# Reading a nanobody interface on a DUF3140 protein

The target is a DUF3140 domain-containing protein from Actinomycetes, possibly one domain of it. The binder is a nanobody of 122 residues.

Target sequence: MAESHVSDELWEEFHAVVNMTSRELADWMVVEASDGGTAVAPDSPELEVGEQVVQILGKRRTDLTPDDIDTMRHVVEQVRTVRGDEPEPEAYDDDVRRMLMSFGHDPLKPAEA

Starting nanobody: QVQLQESGGGLVQAGGSLRLSCAASGNISGILKTGWYRQAPGKERELVAGIYSSGRTYYADSVKGRFTISRDNAKNTVYLQMNSLKPEDTAVYYCAVLALLGGRRLSFERYWGQGTQVTVSS

Computed backbone of the complex, before any changes:
């Protein structure tokens, strides 16, 4: 497969933007799927991408598939698109934060933590 | 998929006021944030103010207290009220939206208007 190996650049970018652990993301998705108010539907694109990120975080780098690499690229691009021009997001609209968390990115999580 | 039309720019004396409008059309149900940006000649484009679908707002420090962003949902229009204008506010002002795209995959896109000129004379 021509794209079966992840580049060092993408690997580093993905792990920089994905600041939630697989456990944190999986736990959050259970809450979102079970919270029927403004929460997402169980088969939604939000929960699908979150599951894909959890799976990627659980794999060794050498086990990543071309589909995993495409997902990693998508996650990096989308987090940057959403966050790109925000100078210092002091607080987040709840809907935007939830969507970022579907990519494994919590904008309120401290960078040092 | 979203079309934006800015209006309300023009020439105004320092200390004056203008109100910019950004009317959105097309597939507008996915819009999460509308922002006003400006770009002066020879400078990089900067975010001036934004409003989220929740109603939450943001302002750049350079315009706080002078500019107000607001939204009229019935007209699908976002306004920027600019008071106490200074020559440094001279720029092309653009509105842009962050929109959630429909489809199988969670995706966002930014759409931009064509811009409207604001010129503040001393």
């Amino acid at each position: 497969m021509a794209e079966s190996h992840v580049s060092d650049e993408l690997w580093e970018e993905f792990h920089a933007v994905v600041n939630m652990t697989s456990r944190e993301l999986a736990d959050w998705m259970v809450v979102e799927a079970s919270d029927g108010g403004t929460a997402v539907a169980p088969d939604s694109p939000e929960l699908e991408v979150g599951e894909q990120v959890v799976q990627i975080l659980g794999k060794r780098r050498t086990d990543l598939t071309p589909d995993d690499i495409d997902t990693m690229r998508h996650v990096v691009e989308q987090v940057r698109t959403v966050r790109g021009d925000e100078p210092e997001p002091e607080a987040y609209d709840d809907d935007v934060r939830r969507m970022l968390m579907s990519f494994g990115h919590d904008p309120l999580k401290p960078a040092e933590a | 998929q979203v079309q934006l039309q800015e209006s309300g720019g023009g020439l105004v004396q320092a200390g004056g006021s203008l109100r910019l409008s950004c009317a959105a059309s097309g597939n507008i149900s996915g819009i999460l944030k509308t922002g006003w940006y400006r770009q002066a000649p020879g400078k990089e484009r900067e975010l001036v103010a934004g409003i989220y679908s929740s109603g939450r707002t943001y302002y750049a420090d350079s315009v706080k207290g002078r500019f107000t962003i607001s939204r009229d949902n019935a007209k699908n229009t976002v306004y920027l009220q600019m008071n106490s204008l200074k020559p440094e506010d001279t720029a092309v002002y653009y509105c842009a939206v962050l929109a959630l795209l429909g489809g199988r995959r969670l995706s966002f896109e930014r759409y931009w208007g064509q811009g409207t000129q604001v010129t503040v004379s001393s």

The site combines helical target residues, including Glu46, Asp70, His74, Val82, Met99 and Phe103, with loop residues such as Glu86 and Asp93. Numbering is sequential along each chain and follows no antibody scheme.

All structures and outcomes here are computed, so real binding may differ. Each trial mutates the nanobody and is compared with the parent sequence, the best design up to that point.

## Trial 1

Q: What do p.Tyr58Thr in CDR2 and p.Phe108Leu in CDR3 do together?

A: They are predicted to be severely damaging. In the parent, Tyr58 rests on target Pro87, and Phe108 lies against target Val82, Met99 and Phe103 while making a backbone hydrogen bond with Gln78. Without the two rings, no reliable complex emerges; either loss could be responsible.

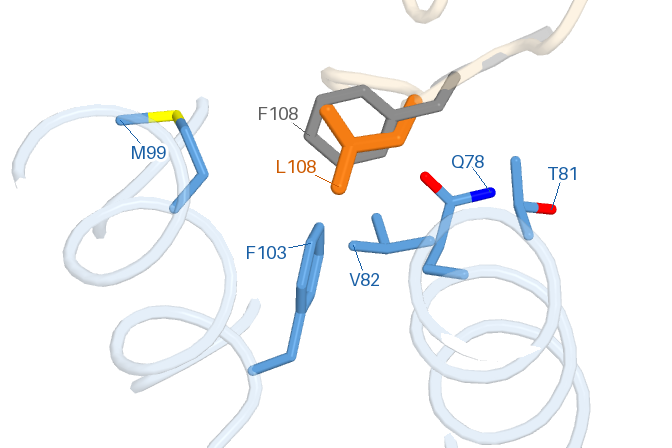
The p.Phe108Leu mutation near target Val82, Met99 and Phe103, with the old side chain gray, the new one orange and target residues blue. Dashes in these pictures mark polar contacts in a single prediction; only those that persist from model to model count as bonds in the text.

## Trial 2

Q: How does p.Arg56Gly in CDR2 fare with p.Leu106Val in CDR3?

A: This pair is predicted to be damaging. Gly56 gives up arginine's contact with target Ala91, and the shorter Val106 keeps target Pro45, Glu46 and Phe103 but misses Val49. New contacts elsewhere apparently fail to compensate.

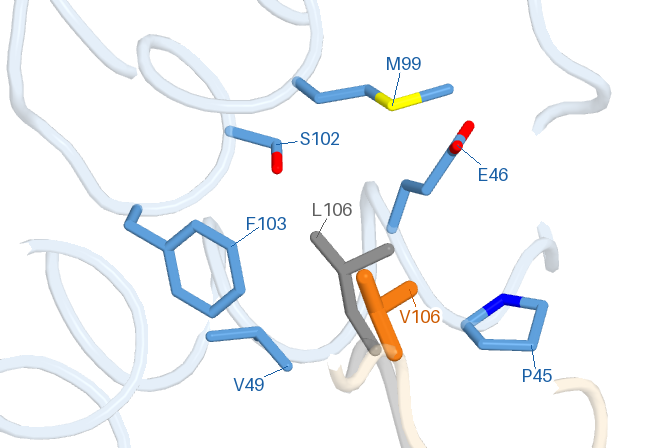
The p.Leu106Val mutation with target Pro45, Glu46, Val49 and Phe103.

## Trial 3

Q: What follows from p.Lys33Tyr in CDR1?

A: It is predicted to be highly damaging. Lys33 forms a salt bridge with target Glu86, which neutral tyrosine cannot do, and the variant finds no dependable placement. The lost charge, the added bulk or both may explain this.

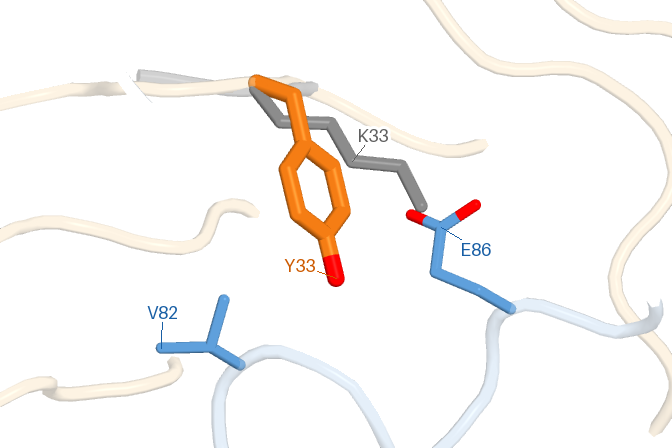
The p.Lys33Tyr variant laid onto the parent's pose, beside target Val82 and Glu86.

## Trial 4

Q: What is the effect of p.Ser54Tyr in CDR2?

A: The change is predicted to be severely damaging. Ser54 hydrogen-bonds to target Asp93, whereas Tyr54 only grazes target Asp95, and binder Tyr52 loses target Val96. The ring probably holds its hydroxyl too far out to replace serine's.

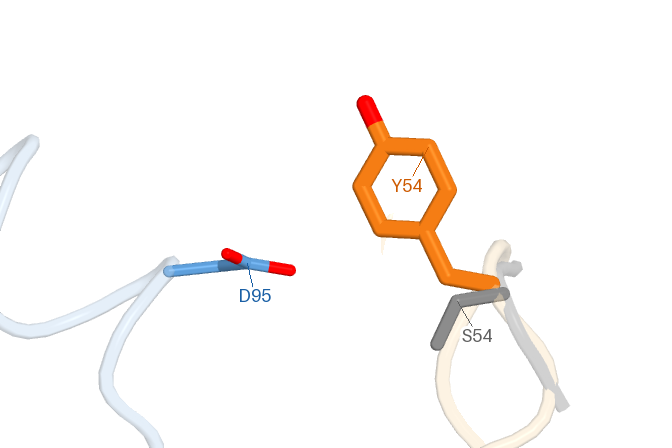
The p.Ser54Tyr mutation near target Asp95, with the old binder laid onto the new pose.

## Trial 5

Q: What about p.Leu32Thr in CDR1 with p.Ser53Thr in CDR2?

A: Together they are predicted to be damaging. Leu32 leans on target Met99, a contact the shorter, more polar threonine does not maintain. Position 53 has no stable target contact either way, though an indirect effect remains possible.

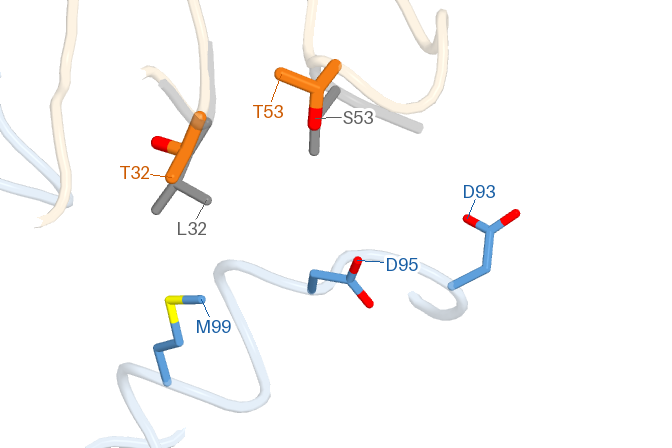
The p.Leu32Thr and p.Ser53Thr mutations with target Asp93, Asp95 and Met99.

## Trial 6

Q: How does CDR3 respond to p.Arg104Pro and p.Leu106Ile?

A: The combination is predicted to be highly damaging. The parent's Arg104 merely brushes target Pro45 and Glu48, while Leu106 nestles among target Pro45, Glu46, Val49 and Phe103. The variant has no trustworthy pose, perhaps because proline restricts the backbone or isoleucine branches too close to it.

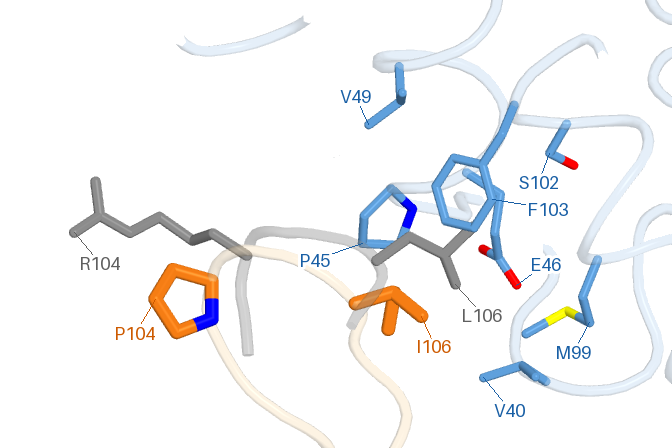
The p.Leu106Ile and p.Arg104Pro mutations with target Pro45, Glu46, Val49 and Phe103.

## Trial 7

Q: What happens with p.Ser54Thr in CDR2 and p.Leu106Met in CDR3?

A: They are predicted to be severely damaging. Threonine adds a methyl beside the hydroxyl that meets target Asp93, and methionine reshapes the contact with target Val49 and Phe103. Both swaps are conservative, yet no reliable complex remains, suggesting that at least one position is sensitive to shape.

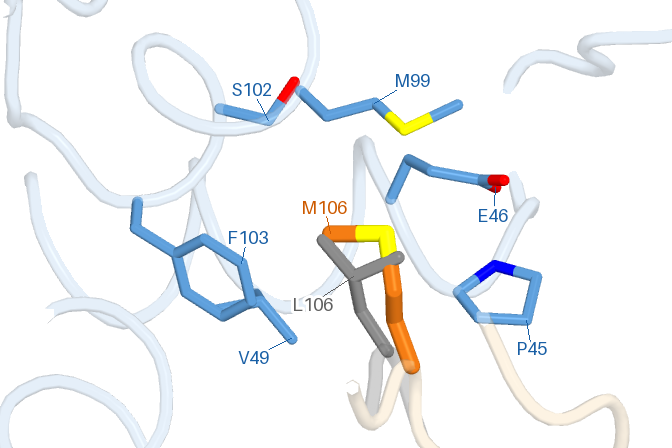
The p.Leu106Met mutation with target Pro45, Glu46, Val49 and Phe103.

## Trial 8

Q: What does p.Arg110Gln do in CDR3?

A: It is predicted to be tolerated, with little change, and the parent stays. Arginine's hydrogen bonds to the backbone of target Thr81 and Val82 give way to a faint touch on Thr81, and binder Leu32 leaves target Met99. In possible compensation, binder Lys33 bonds to the Val82 backbone and binder Tyr58 meets target Glu86.

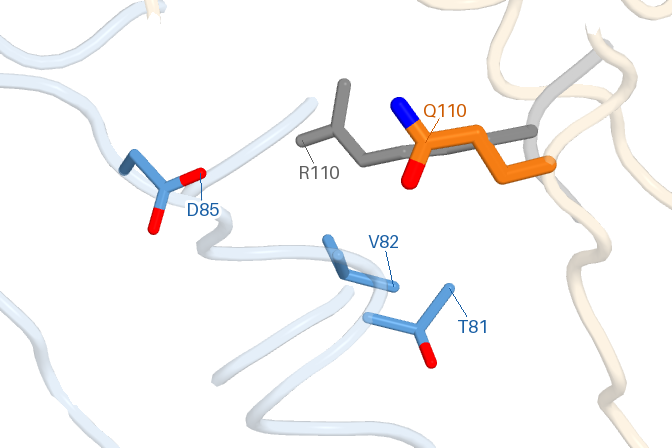
The p.Arg110Gln mutation with target Thr81, Val82 and Asp85.

## Trial 9

Q: How do p.Tyr58Asp in CDR2 and p.Leu98Trp in CDR3 fare?

A: The pair is predicted to be highly damaging. The parent's Tyr58 and Leu98 cover target Pro87 and Val82, respectively, but the variant cannot be placed reliably. Aspartate may repel nearby target Glu86, or tryptophan may crowd Val82.

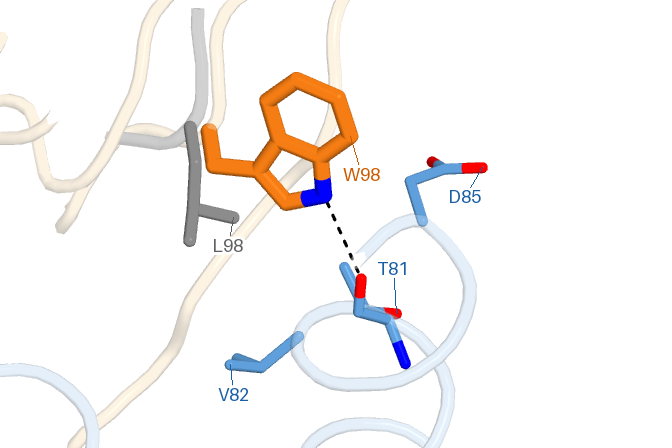
The p.Leu98Trp mutation with target Thr81, Val82 and Asp85.

## Trial 10

Q: What results from p.Tyr52His with p.Ser54Tyr, both in CDR2?

A: These are predicted to be severely damaging. They alter Tyr52's packing against target Asp93 and Val96 and Ser54's bond to Asp93, leaving no dependable pose. Since p.Ser54Tyr is very costly alone, histidine's share is unknown.

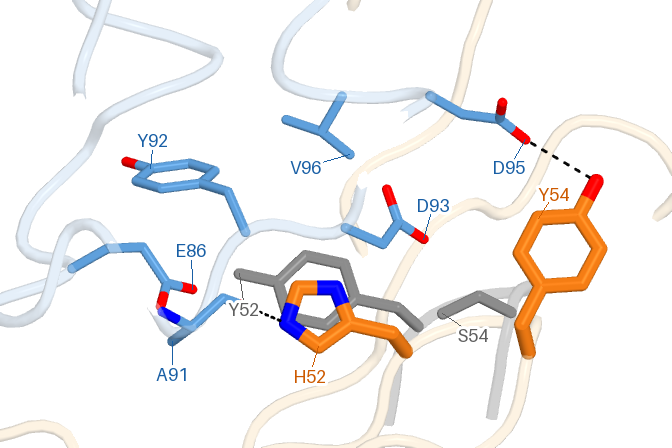
The p.Tyr52His and p.Ser54Tyr mutations with target Asp93, Asp95 and Val96.

## Trial 11

Q: What does CDR3's p.Phe108Leu do by itself?

A: Alone, it is predicted to be highly damaging, again without a reliable complex. Leucine is hydrophobic too, but presumably cannot span target Val82, Met99 and Phe103 as the ring does. This mutation could account for trial 1.

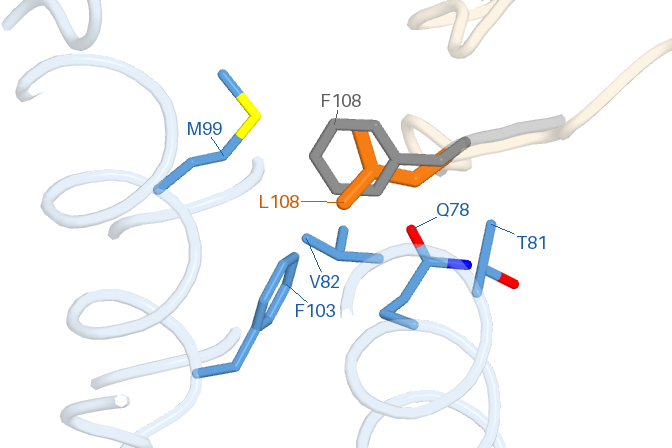
The p.Phe108Leu mutation with target Gln78, Val82, Met99 and Phe103.

## Trial 12

Q: What comes of p.Ile28Thr in CDR1 with p.Leu100Lys in CDR3?

A: The pair is predicted to be advantageous and becomes the parent sequence. Leu100 hardly reaches target Met99, whereas lysine's longer chain lies against it, although binder Leu106 loses target Pro45 and Glu46. Position 28 has no lasting target contact before or after, and neither mutation can be credited separately.

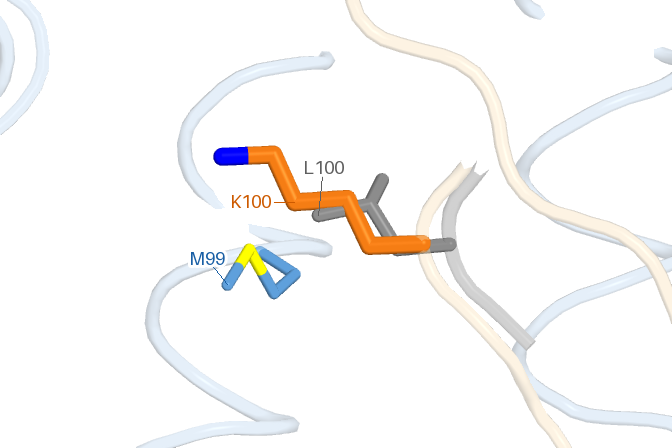
The p.Leu100Lys mutation beside target Met99.

## Trial 13

Q: How does p.Phe108Tyr in CDR3 fare?

A: It is predicted to be damaging. Tyr108 retains target Met99, Phe103 and the backbone bond with Gln78, but loses Val82. The hydroxyl seems to suit this nonpolar patch poorly, and a new salt bridge from binder Arg110 to target Asp85 does not make up for it.

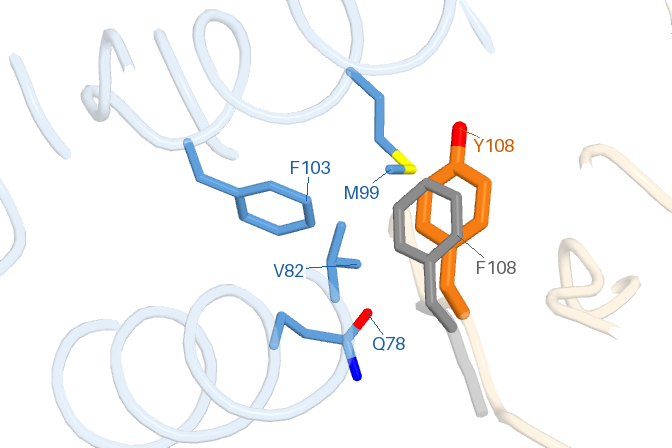
The p.Phe108Tyr mutation with target Gln78, Val82, Met99 and Phe103.

## Trial 14

Q: What do p.Arg56Tyr in CDR2 and p.Leu98Asn in CDR3 bring?

A: Together they are predicted to be damaging. Arg56 in this parent hydrogen-bonds to the backbone of target Tyr92; Tyr56 instead bonds to and rests on target Ala91. Asn98 trades packing on target Val82 for a bond to the Thr81 backbone, and binder Arg110 loses its Val82 bond. The loosened hold on Val82 may outweigh the gains, which include a salt bridge from binder Lys100 to target Glu46.

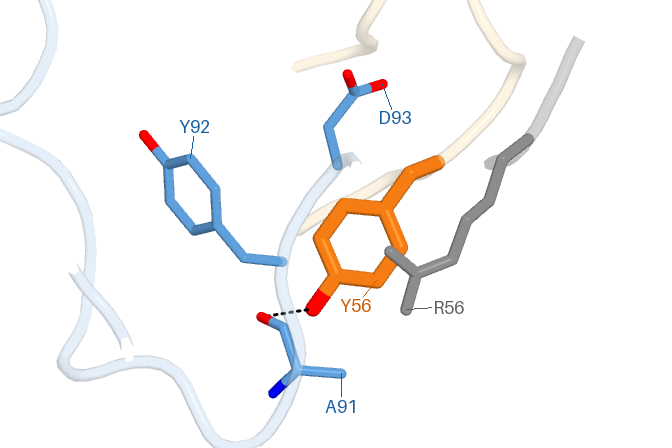
The p.Arg56Tyr mutation with target Ala91, Tyr92 and Asp93.

## Trial 15

Q: What is the effect of p.Arg56Leu in CDR2?

A: Leucine is predicted to be advantageous and joins the parent sequence. It exchanges arginine's hydrogen bond for packing across target Ala91, Tyr92 and Asp93, suggesting that this stretch suits a compact nonpolar partner. Binder Lys100 also pairs with target Glu46, and binder Leu106 regains target Pro45 and Glu46.

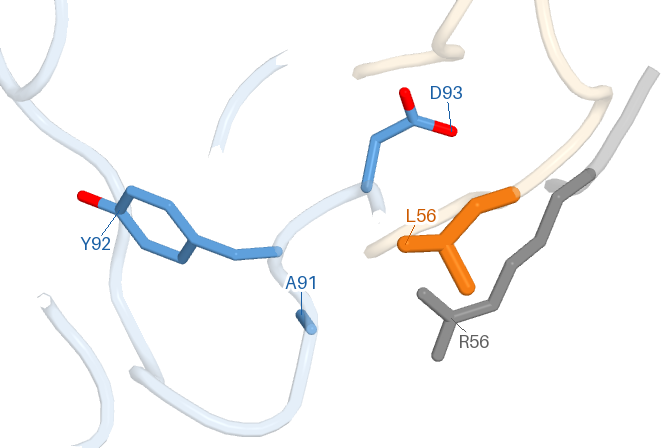
The p.Arg56Leu mutation with target Ala91, Tyr92 and Asp93.

## Trial 16

Q: What happens with p.Leu56Trp in CDR2 and p.Arg105Ile in CDR3?

A: They are predicted to be damaging, and the nanobody docks differently. Trp56 leaves the target's Ala91 region for Val49 and His74. Ile105 lands on target Ala91, giving up arginine's salt bridge with target Asp70 and its contact with His74. Added bulk or lost charge could drive the rearrangement.

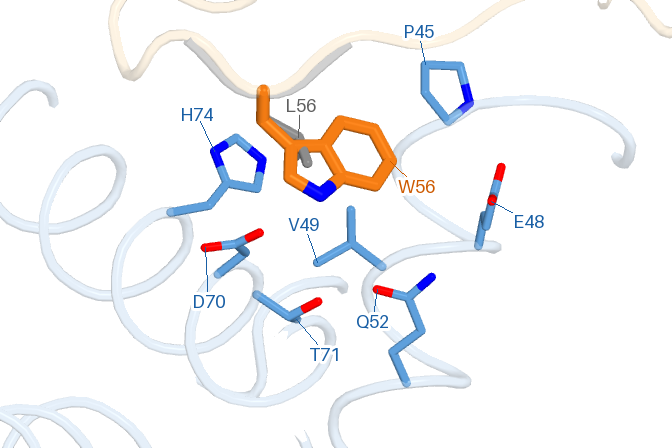
The p.Leu56Trp mutation near target Val49 and His74, with the old binder laid onto the new pose.

## Trial 17

Q: How about p.Ser54Arg in CDR2 with p.Arg110Ser in CDR3?

A: This pair is predicted to be severely damaging, with no trustworthy pose. Arginine may be too long to replace serine at target Asp93, and Ser110 too short to reach the target's Thr81 and Val82 backbone. The tolerance of Gln110 points tentatively toward position 54.

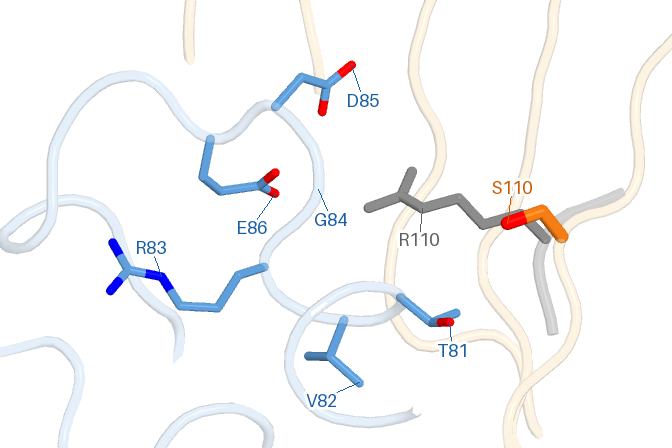
The p.Arg110Ser variant laid onto the parent's pose, near target Thr81, Val82 and Asp85.

## Trial 18

Q: What does p.Ala99Ser do in CDR3?

A: It is predicted to be damaging. Neither side chain holds a target contact, yet the pose shifts and binder Tyr58 loses its hydrogen bond and packing with target Glu86. Local contacts do not explain this; a change in loop shape might.

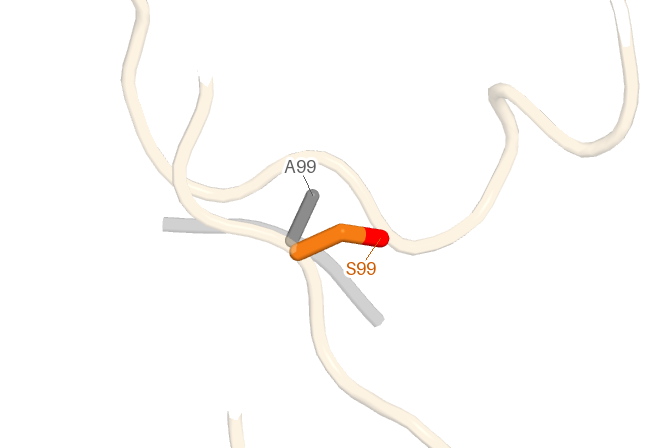
The p.Ala99Ser mutation, with no target residue near enough to be drawn.

## The resulting design

The best design comes from trial 15 and carries p.Ile28Thr, p.Arg56Leu and p.Leu100Lys. It is predicted to be much better than the start, with a confidently modelled interface.

Final nanobody: QVQLQESGGGLVQAGGSLRLSCAASGNTSGILKTGWYRQAPGKERELVAGIYSSGLTYYADSVKGRFTISRDNAKNTVYLQMNSLKPEDTAVYYCAVLAKLGGRRLSFERYWGQGTQVTVSS

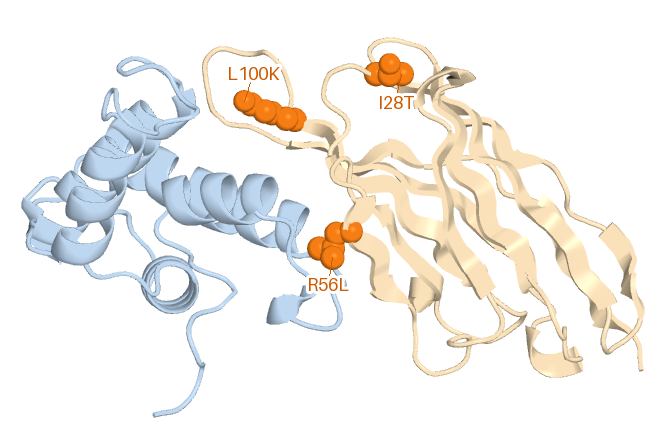
The whole final complex, with the target pale blue, the binder pale orange and side chains that differ from the start as orange spheres.

## What this target wants

The predictions favor well-fitted hydrophobic side chains, above all binder Phe108 against target Val82, Met99 and Phe103, and binder Leu56 along target Ala91 to Asp93. Binder Leu32, Tyr52, Tyr58, Leu98 and Leu106 supply further packing, though they are changed only in combinations.

The favored polar contacts answer the target's acids: binder Lys33 meets Glu86, the small Ser54 meets Asp93 and, with less direct evidence, Lys100 meets Glu46 and Arg105 meets Asp70. Binder position 110 accepts arginine or glutamine.

The predictions argue against leucine or tyrosine at binder position 108, tyrosine at 33, bulk at 54 and serine at 99.